Engineer: The target is the phage gp6-like head-tail connector protein from a Candidatus Bathyarchaeota archaeon.

Target sequence: MVQVTVDRVRSKLNLTADDIPDSTVEAHIGDAAAWLTGEIGSTLNPEDCTEEERLAIEQLAAVYCYLTVTGTEATGYSVALTGLSFSGPAEKVAQIEFLRDQVLSFVKRRKHSDSGILSLEGK

Starting nanobody, numbered sequentially along the chain: QVQLVESGGGLVQPGRSLRLSCAASGYTFSYQLMAWYRQAPGKQRELVASIFDDGRSYYADSVKGRFTISRDNGKNTVYLQMNSLKPEDTAVYYCNVNLSDYWGQGTQVTVSS

Predicted complex (target, then binder):
């Protein structure tokens, strides 16, 4: 089992402590874990999680950090990820969109696995 | 997990060229995004160039027009052609897959008279 850290979240997008303070990153980690917990229906603990869960929380927290750094004031990170718009240089926007899509893929996999309702379709 | 092996670095004079390679192997859901980063002594690691599996590519302003990123999808290998090298390009160059935490040892590029 592993944990999510402030430094790992910052490193996803090459942010520094001057870009975003520790306490703000910690809040985003908590918000990311809470959002994911709500979406998949099982509790994710950022201090004691699997490698896949850590990655998903880190990726979503990094998206939240980017929104903060770019001046997007969003209280209650319950907005659907597919509805987010990102500002900034094209390469950063592409990276953030990639992270968002990775999080959505994780949610999709966990919803199918955790529900125990998997349809085995003939291939 | 993913393993990354960078190669092709060396000591060259300003104005010369180098071609870096990075082979990625191991498990991932996809090798959708591959990128080159660099880190000079005392500086933060920075993005140099990135390329998606559909061919979209992006460059840092400091290397645009001089460096070209490319990839071989069949080999999960990313390349960086570095032309018109300058002393400020001196760094250890690392590749990365999917903005992951997996890093290799990197390859040293030194541009000096």
């Amino acid at each position: 089992m592993v944990q999510v850290t402030v430094d790992r979240v910052r490193s996803k997008l090459n942010l520094t402590a001057d870009d975003i303070p520790d306490s703000t990153v910690e809040a985003h980690i908590g918000d990311a874990a809470a959002w994911l917990t709500g979406e998949i229906g099982s509790t994710l603990n950022p201090e004691d999680c699997t490698e896949e869960e850590r990655l998903a929380i880190e990726q979503l927290a990094a998206v939240y950090c980017y929104l903060t750094v770019t001046g997007t004031e969003a209280t209650g990170y319950s907005v659907a990820l597919t509805g987010l718009s990102f500002s900034g240089p094209a390469e950063k926007v592409a990276q953030i969109e990639f992270l968002r899509d990775q999080v959505l893929s994780f949610v999709k996999r966990r919803k199918h696995s955790d529900s125990g309702i998997l349809s085995l379709e003939g291939k | 997990q993913v393993q990354l092996v960078e190669s092709g670095g060396g000591l060259v004079q300003p104005g010369r060229s180098l071609r870096l390679s990075c082979a990625a192997s191991g498990y991932t859901f996809s090798y959708q995004l591959m990128a080159w980063y660099r880190q000079a002594p005392g500086k933060q690691r920075e993005l140099v160039a990135s390329i998606f599996d559909d061919g979209r590519s992006y460059y840092a302003d400091s290397v645009k027009g001089r460096f070209t990123i490319s990839r071989d999808n069949g080999k999960n290998t990313v390349y960086l052609q570095m032309n018109s090298l300058k002393p400020e390009d001196t760094a250890v160059y690392y590749c990365n897959v999917n903005l992951s935490d997996y890093w290799g040892q990197g390859t040293q590029v030194t541009v000096s008279s």

Analyst: Every structure and outcome here is a computed prediction, and none rests on a binding measurement.

Engineer: With the starting design as the reference, what happens with Q32M and L33P in CDR1 plus D101N in CDR3?

Analyst: The variant ranks far worse, with no reliable pose. In the reference, the binder's Gln32 and Leu33 rest against target Phe98, and its Asp101 forms a salt bridge with target Arg8. Asparagine removes that charge and proline may distort CDR1, but their effects can't be separated.

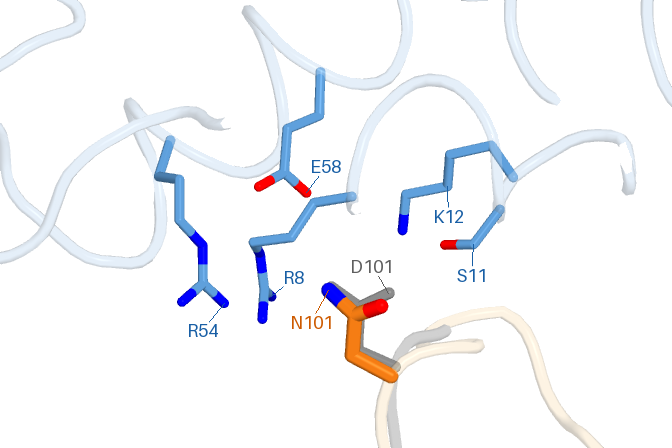
D101N laid onto the reference pose near target Arg8, Lys12 and Glu58, with the old side chain gray, the new one orange and target residues blue. These views use one predicted model apiece and draw its polar contacts as dashes; some don't hold up in repeat predictions, and the text doesn't count them.

Engineer: What about Y58H in CDR2 with N98D in CDR3?

Analyst: The pair is predicted to impair binding severely. The binder's Tyr58 lies against target Ala90, Glu91 and Ala94, and its Asn98 against target Phe98. Both replacements are more polar, which might suit these partly nonpolar surfaces poorly, though the model offers no dependable complex to check.

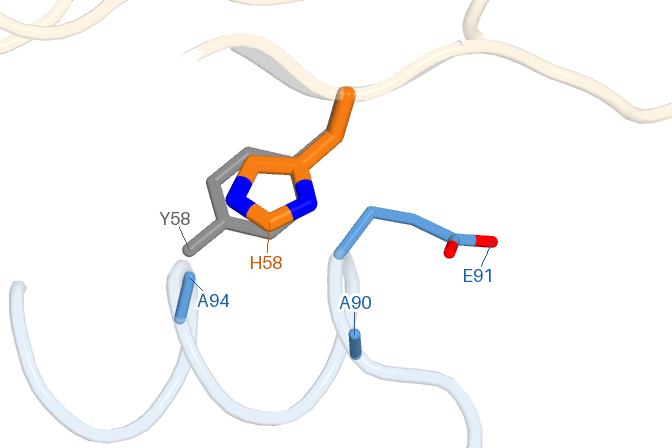
Y58H overlaid on the reference pose beside target Ala90, Glu91 and Ala94.

Engineer: And F29V and L33T in CDR1, together with N98R?

Analyst: That comes out far behind in the prediction. The binder's Phe29 has no lasting contact with the target, but its Leu33 and Asn98 both meet target Phe98. Threonine offers that ring less hydrocarbon, and arginine adds bulk and charge. Any of the three could explain the uncertain docking.

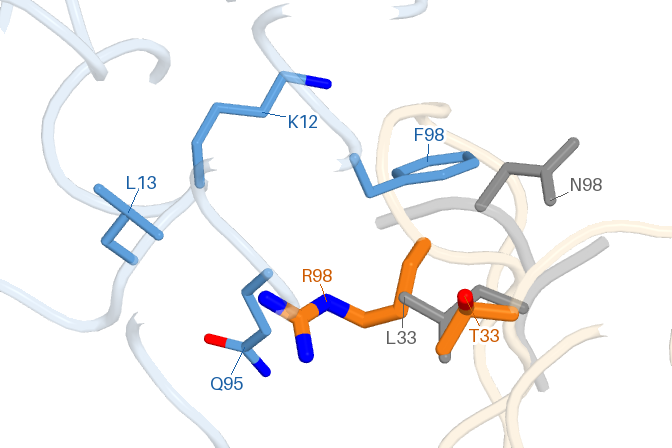
N98R and L33T placed on the reference pose, with target Lys12, Gln95 and Phe98.

Engineer: What does D101Q do alone?

Analyst: It makes the nanobody much less likely to bind, by the model, and no convincing pose remains. The binder's Asp101 pairs with target Arg8, although it also sits near the like-charged target Glu58. Glutamine can hydrogen-bond but is neutral, so I infer that the attraction matters more than the repulsion.

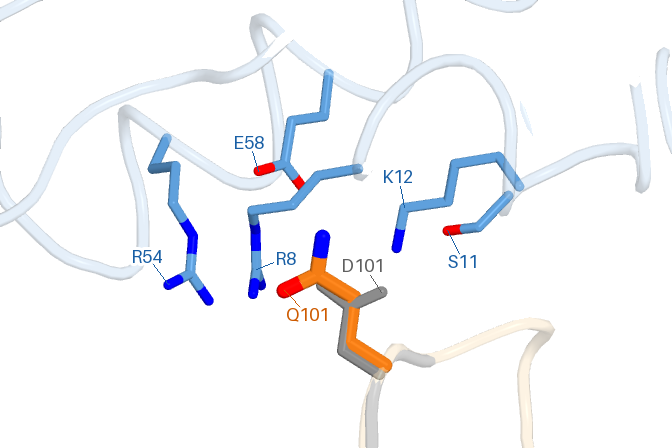
D101Q superimposed on the reference pose near target Arg8, Lys12 and Glu58.

Engineer: How does Y27V in CDR1 fare?

Analyst: It ranks far worse. The binder's Tyr27 makes no consistent contact with the target, so the contacts don't explain why the pose becomes unreliable. The ring may support the shape of CDR1, but that is a guess.

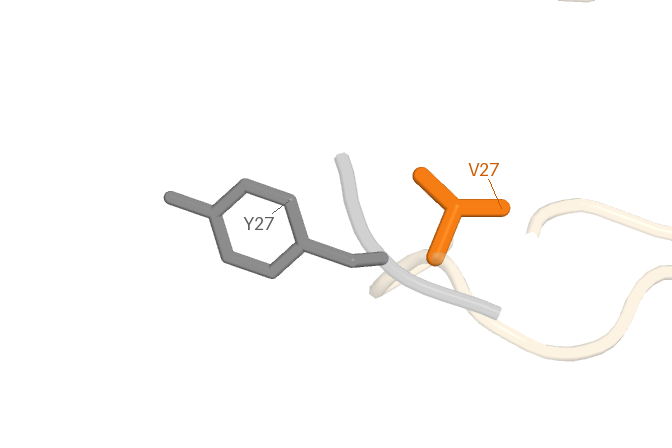
Y27V laid onto the reference pose, with no target residue close enough to draw.

Engineer: Suppose we combine Q32I, F52W and L99F, one in each CDR.

Analyst: That is expected to be a much weaker binder, without a settled pose. All three original residues touch target Phe98. The binder's Phe52 also meets target Ala94, while its Leu99 contacts target Gln95 and Leu99 and makes a backbone hydrogen bond to target Lys12. Larger rings may crowd this patch, though no substitution is isolated.

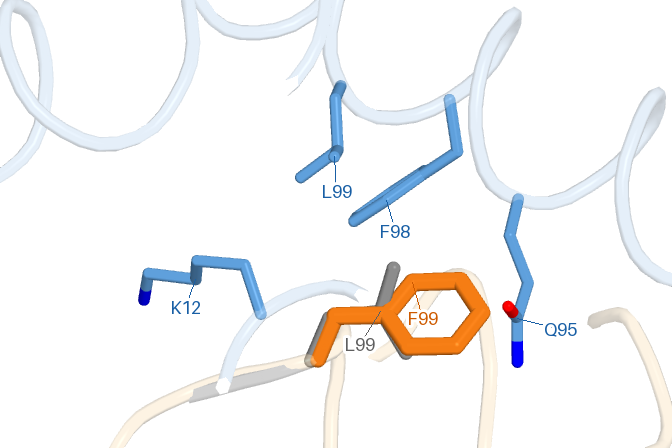
L99F overlaid on the reference pose among target Lys12, Gln95, Phe98 and Leu99.

Engineer: What about Q32E with N98I and S100W?

Analyst: The variant falls far behind in the prediction and can't be placed with confidence. The binder's Gln32 and Asn98 lie against target Phe98, and its Ser100 only grazes target Lys12. A charge beside the ring, a branched side chain or a bulky tryptophan could each disturb the fit.

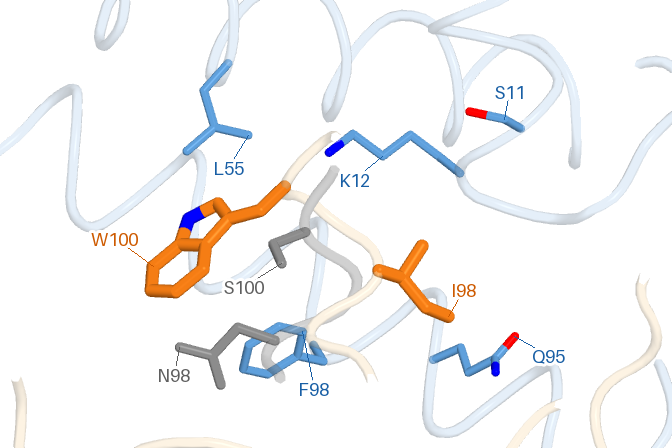
N98I and S100W placed on the reference pose near target Lys12, Gln95 and Phe98.

Engineer: And D101P by itself?

Analyst: It is predicted to impair binding greatly, leaving no trustworthy pose. Proline can't replace the salt bridge to target Arg8, and it constrains the CDR3 backbone. Together with the glutamine result, this suggests that binder position 101 needs its negative charge.

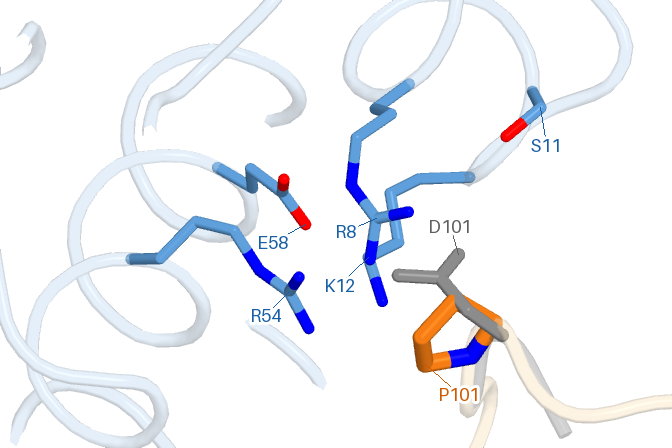
D101P superimposed on the reference pose near target Arg8, Lys12 and Arg54.

Engineer: What happens with Y31F in CDR1 and D101E?

Analyst: This variant ranks better and becomes the reference. The binder's Asp101 paired with target Arg8, whereas Glu101 lies along Arg8 and forms salt bridges with it and with target Lys12 and Arg54. The close approach to target Glu58 also disappears. Binder residue 31 has no stable target contact before or after, so glutamate's longer reach is the likelier explanation, though it isn't tested alone.

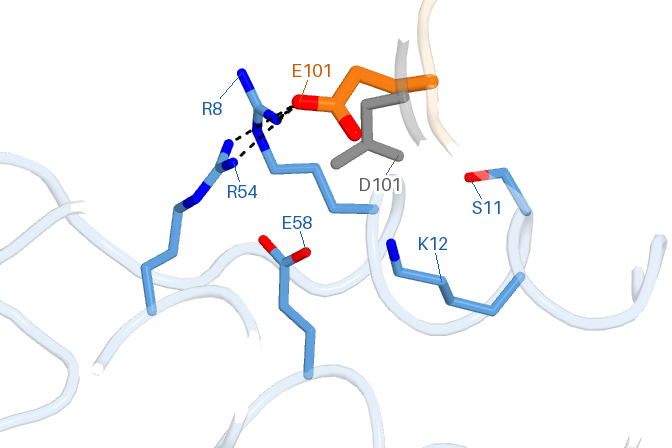
D101E with target Arg8, Lys12, Arg54 and Glu58.

Engineer: From there, what do L33T, L99T and S100Y do?

Analyst: They make binding much less likely, by the model, and the pose is uncertain. Both binder leucines touch target Phe98, and the one at 99 also reaches target Gln95 and Leu99. Shorter, polar threonines probably cover that surface poorly. Binder Ser100 has no persistent contact, but a tyrosine there may contribute too.

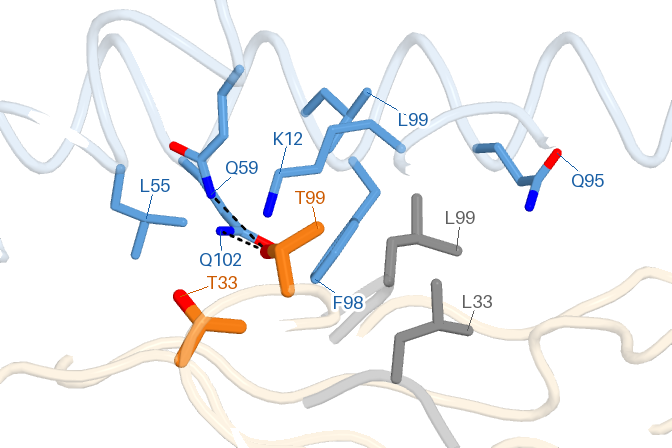
L99T and L33T near target Gln95, Phe98 and Leu99.

Engineer: How about Y58D, S100E and E101Y?

Analyst: The combination ranks far worse, with no credible docking. Tyrosine at binder position 101 gives up the charge that pairs with target Arg8, Lys12 and Arg54, and a glutamate next door doesn't rescue the variant. Binder Asp58 would also put an acid near target Glu91, so there are several plausible causes.

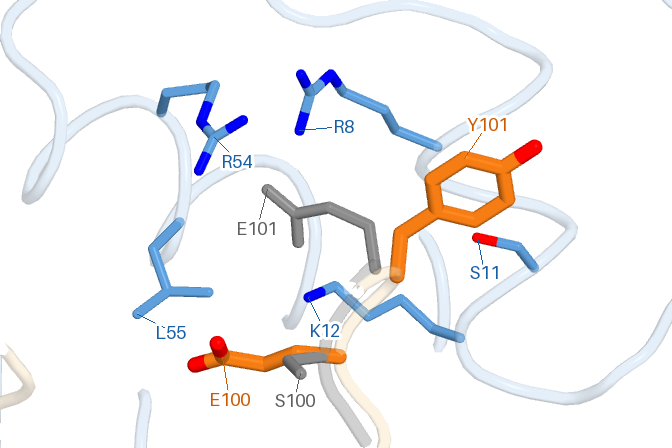
E101Y and S100E laid onto the reference pose near target Arg8, Lys12 and Arg54.

Engineer: And F52Y with L99R?

Analyst: That is expected to be a far weaker binder, with an unresolved pose. The binder's Phe52 sits on target Ala94 and Phe98, and its Leu99 on target Gln95, Phe98 and Leu99. The substitutions bring a hydroxyl and a positive charge to largely nonpolar contacts, and either may be costly to bury.

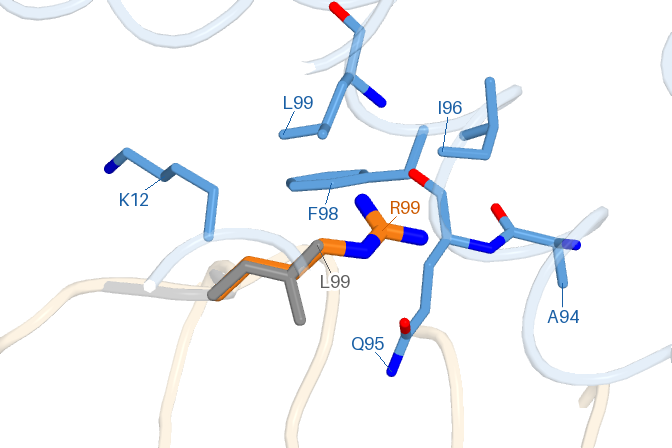
L99R overlaid on the reference pose among target Lys12, Gln95, Phe98 and Leu99.

Engineer: What does the model make of F52R and S100V?

Analyst: They come out far behind in the prediction, and no reliable complex forms. Arginine replaces the binder's ring against target Ala94 and Phe98, neither of which offers a countercharge. That seems a likelier cause than changing binder Ser100, which has no regular contact, but the two aren't separated.

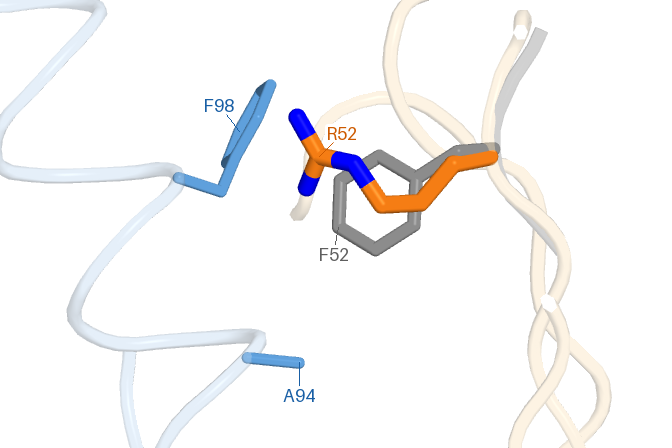
F52R placed on the reference pose beside target Ala94 and Phe98.

Engineer: What about Y58V alone?

Analyst: It is predicted to improve binding, and it carries forward into the reference. The binder's Tyr58 touched target Ala90, Glu91 and Ala94, and valine keeps the Glu91 and Ala94 contacts. Elsewhere, binder Leu47 now rests against target Gln95, Ser50 hydrogen-bonds to that glutamine, and Arg45 gains a hydrogen bond to target Asn14. The smaller side chain may let this face of the nanobody settle closer.

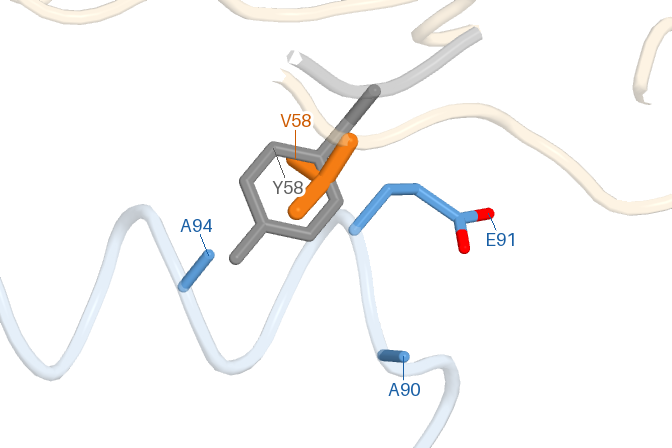
Y58V beside target Ala90, Glu91 and Ala94.

Engineer: And V58N at the same position?

Analyst: It ranks far worse, and the pose is no longer dependable. Asparagine is close to valine in size, but puts a polar amide against target Glu91 and Ala94. Small size alone is evidently not enough. Since tyrosine also supports a pose, I infer that this spot needs nonpolar surface, preferably compact.

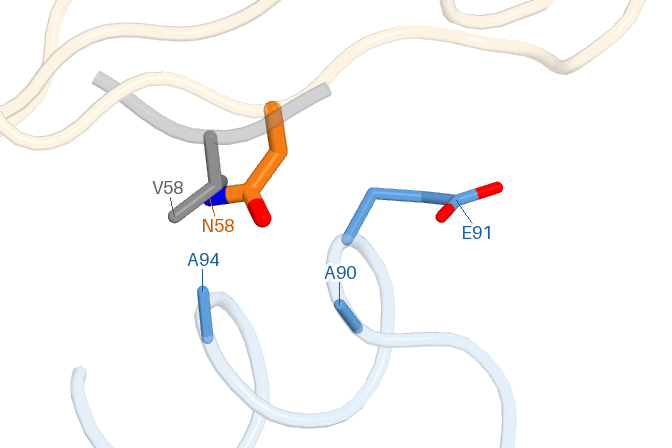
V58N next to target Ala90, Glu91 and Ala94.

Engineer: What happens with S50N and Y59L in CDR2, plus N98D?

Analyst: This variant comes out ahead in the prediction and takes over as the reference. Binder Asn50 keeps serine's hydrogen bond to target Gln95, packs against that residue and adds a hydrogen bond to the backbone of target Glu91. Binder Val58 gains contact with target Ala90, and Ala60 with target Glu91.

Binder residue 59 only brushes target Glu91 either way, while Asp98 keeps a faint contact with target Phe98 and loses one with Lys12. The contacts point to Asn50 without isolating it. N98D also appeared in the much lower-ranked pair with Y58H, so it is tolerable in at least this setting.

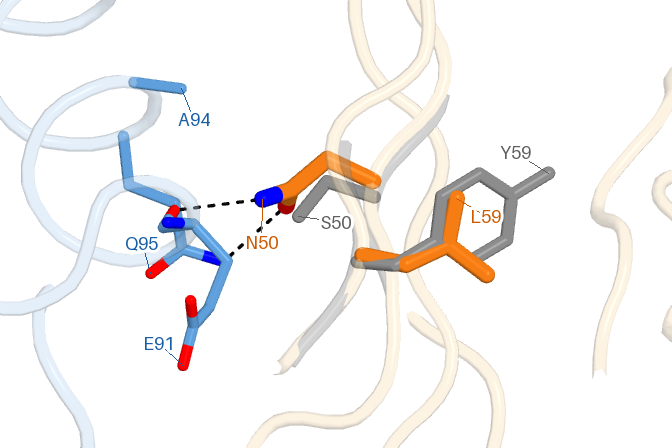
S50N and Y59L with target Glu91, Ala94 and Gln95.

Engineer: How do L33F and L99H compare with that?

Analyst: They are much less likely to give binding, by the model, which finds no firm pose. Both binder leucines contact target Phe98, and the one at 99 also meets target Gln95 and Leu99. Flat, rigid rings may fit poorly there, and histidine adds polarity, but either substitution could be responsible.

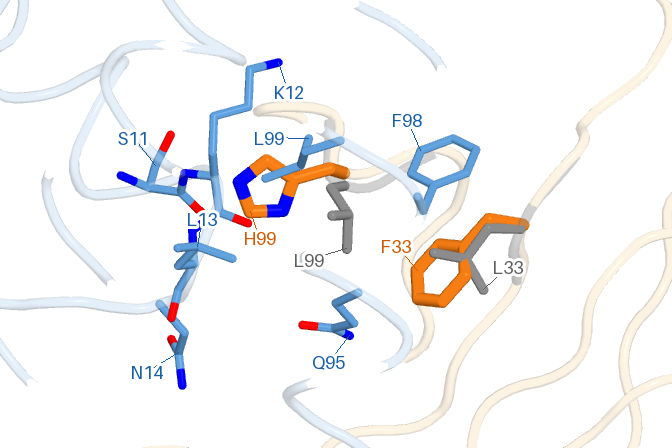
L99H and L33F superimposed on the reference pose near target Gln95, Phe98 and Leu99.

Engineer: What about L99Y on its own?

Analyst: It is predicted to impair binding sharply, with no confidence in the docking. Here the loss can be assigned to binder position 99. Leucine fits against target Gln95, Phe98 and Leu99, where tyrosine is probably too long, too flat or too polar at its tip.

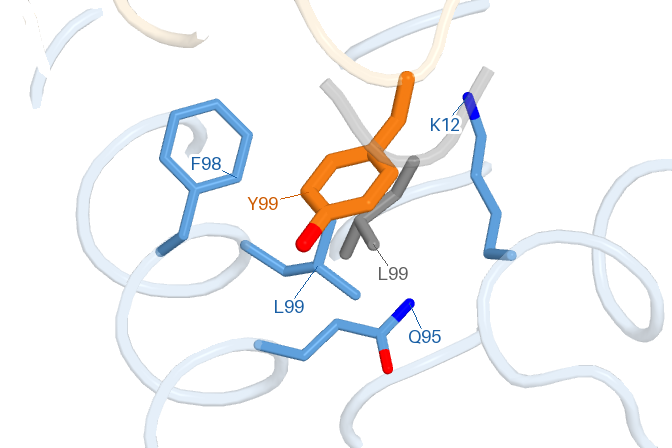
L99Y among target Lys12, Gln95, Phe98 and Leu99.

Engineer: And N50S with L99G?

Analyst: That ranks far worse and lacks a reliable pose. Returning to serine probably gives up the binder's hydrogen bond to the backbone of target Glu91, while glycine removes the side chain that meets target Gln95, Phe98 and Leu99. Earlier references have a pose with Ser50, so glycine is the stronger suspect.

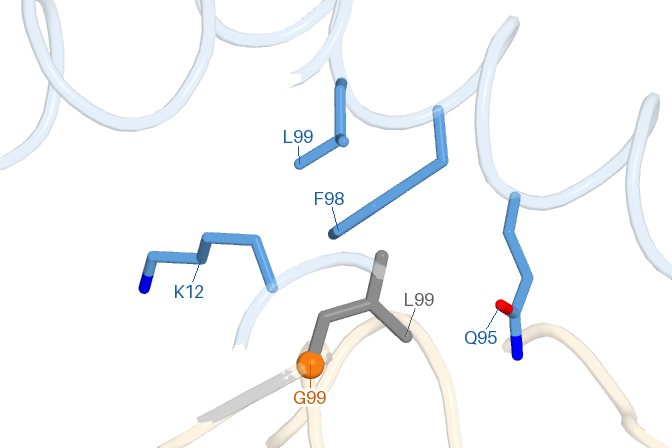
L99G laid onto the reference pose near target Gln95, Phe98 and Leu99.

Engineer: Which design is best overall?

Analyst: The one carrying Y31F, S50N, Y58V, Y59L, N98D and D101E. It ranks far better than the start, and its predicted interface is confident.

Final sequence: QVQLVESGGGLVQPGRSLRLSCAASGYTFSFQLMAWYRQAPGKQRELVANIFDDGRSVLADSVKGRFTISRDNGKNTVYLQMNSLKPEDTAVYYCNVDLSEYWGQGTQVTVSS

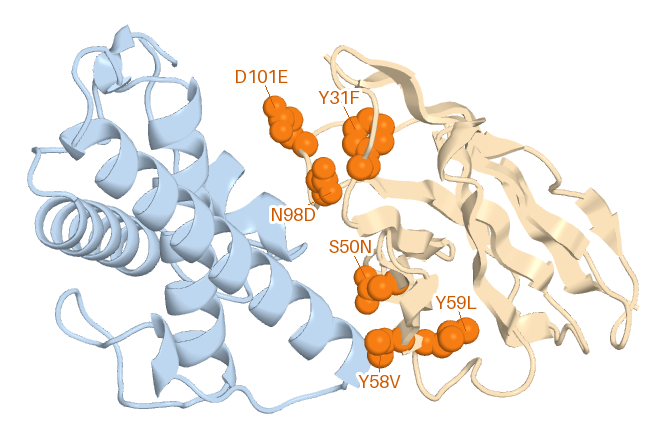
The whole final complex, with the target pale blue, the binder pale orange and side chains that differ from the start as orange spheres.

Engineer: What does this target want from a binder?

Analyst: The predictions favor close, mostly nonpolar packing along the target helix that carries Ala90 through Gln102. The binder's Gln32, Leu33, Phe52 and Leu99 gather around target Phe98, with Gln32 also hydrogen-bonding to target Gln102. Compact, nonpolar binder Val58 covers target Ala90, Glu91 and Ala94, and framework Leu47 and Ala60 add packing around target Glu91.

They also favor polar partners around that core. Binder Asn50 and Tyr37 hydrogen-bond to target Gln95, and binder Arg45 to target Asn14. Binder position 101 is best served by an acid, probably glutamate. Its salt bridge to target Arg8 persists in the final model, whereas those to Lys12 and Arg54 do not.

On the binder, the predictions argue against a neutral residue at 101, a small polar one at 58, and valine in place of Tyr27, despite its lack of target contact. Every variant replacing Leu33, Phe52 or Leu99 also ranks far worse, though only L99Y isolates one of those positions. The model favors keeping those three and refining the contacts around them.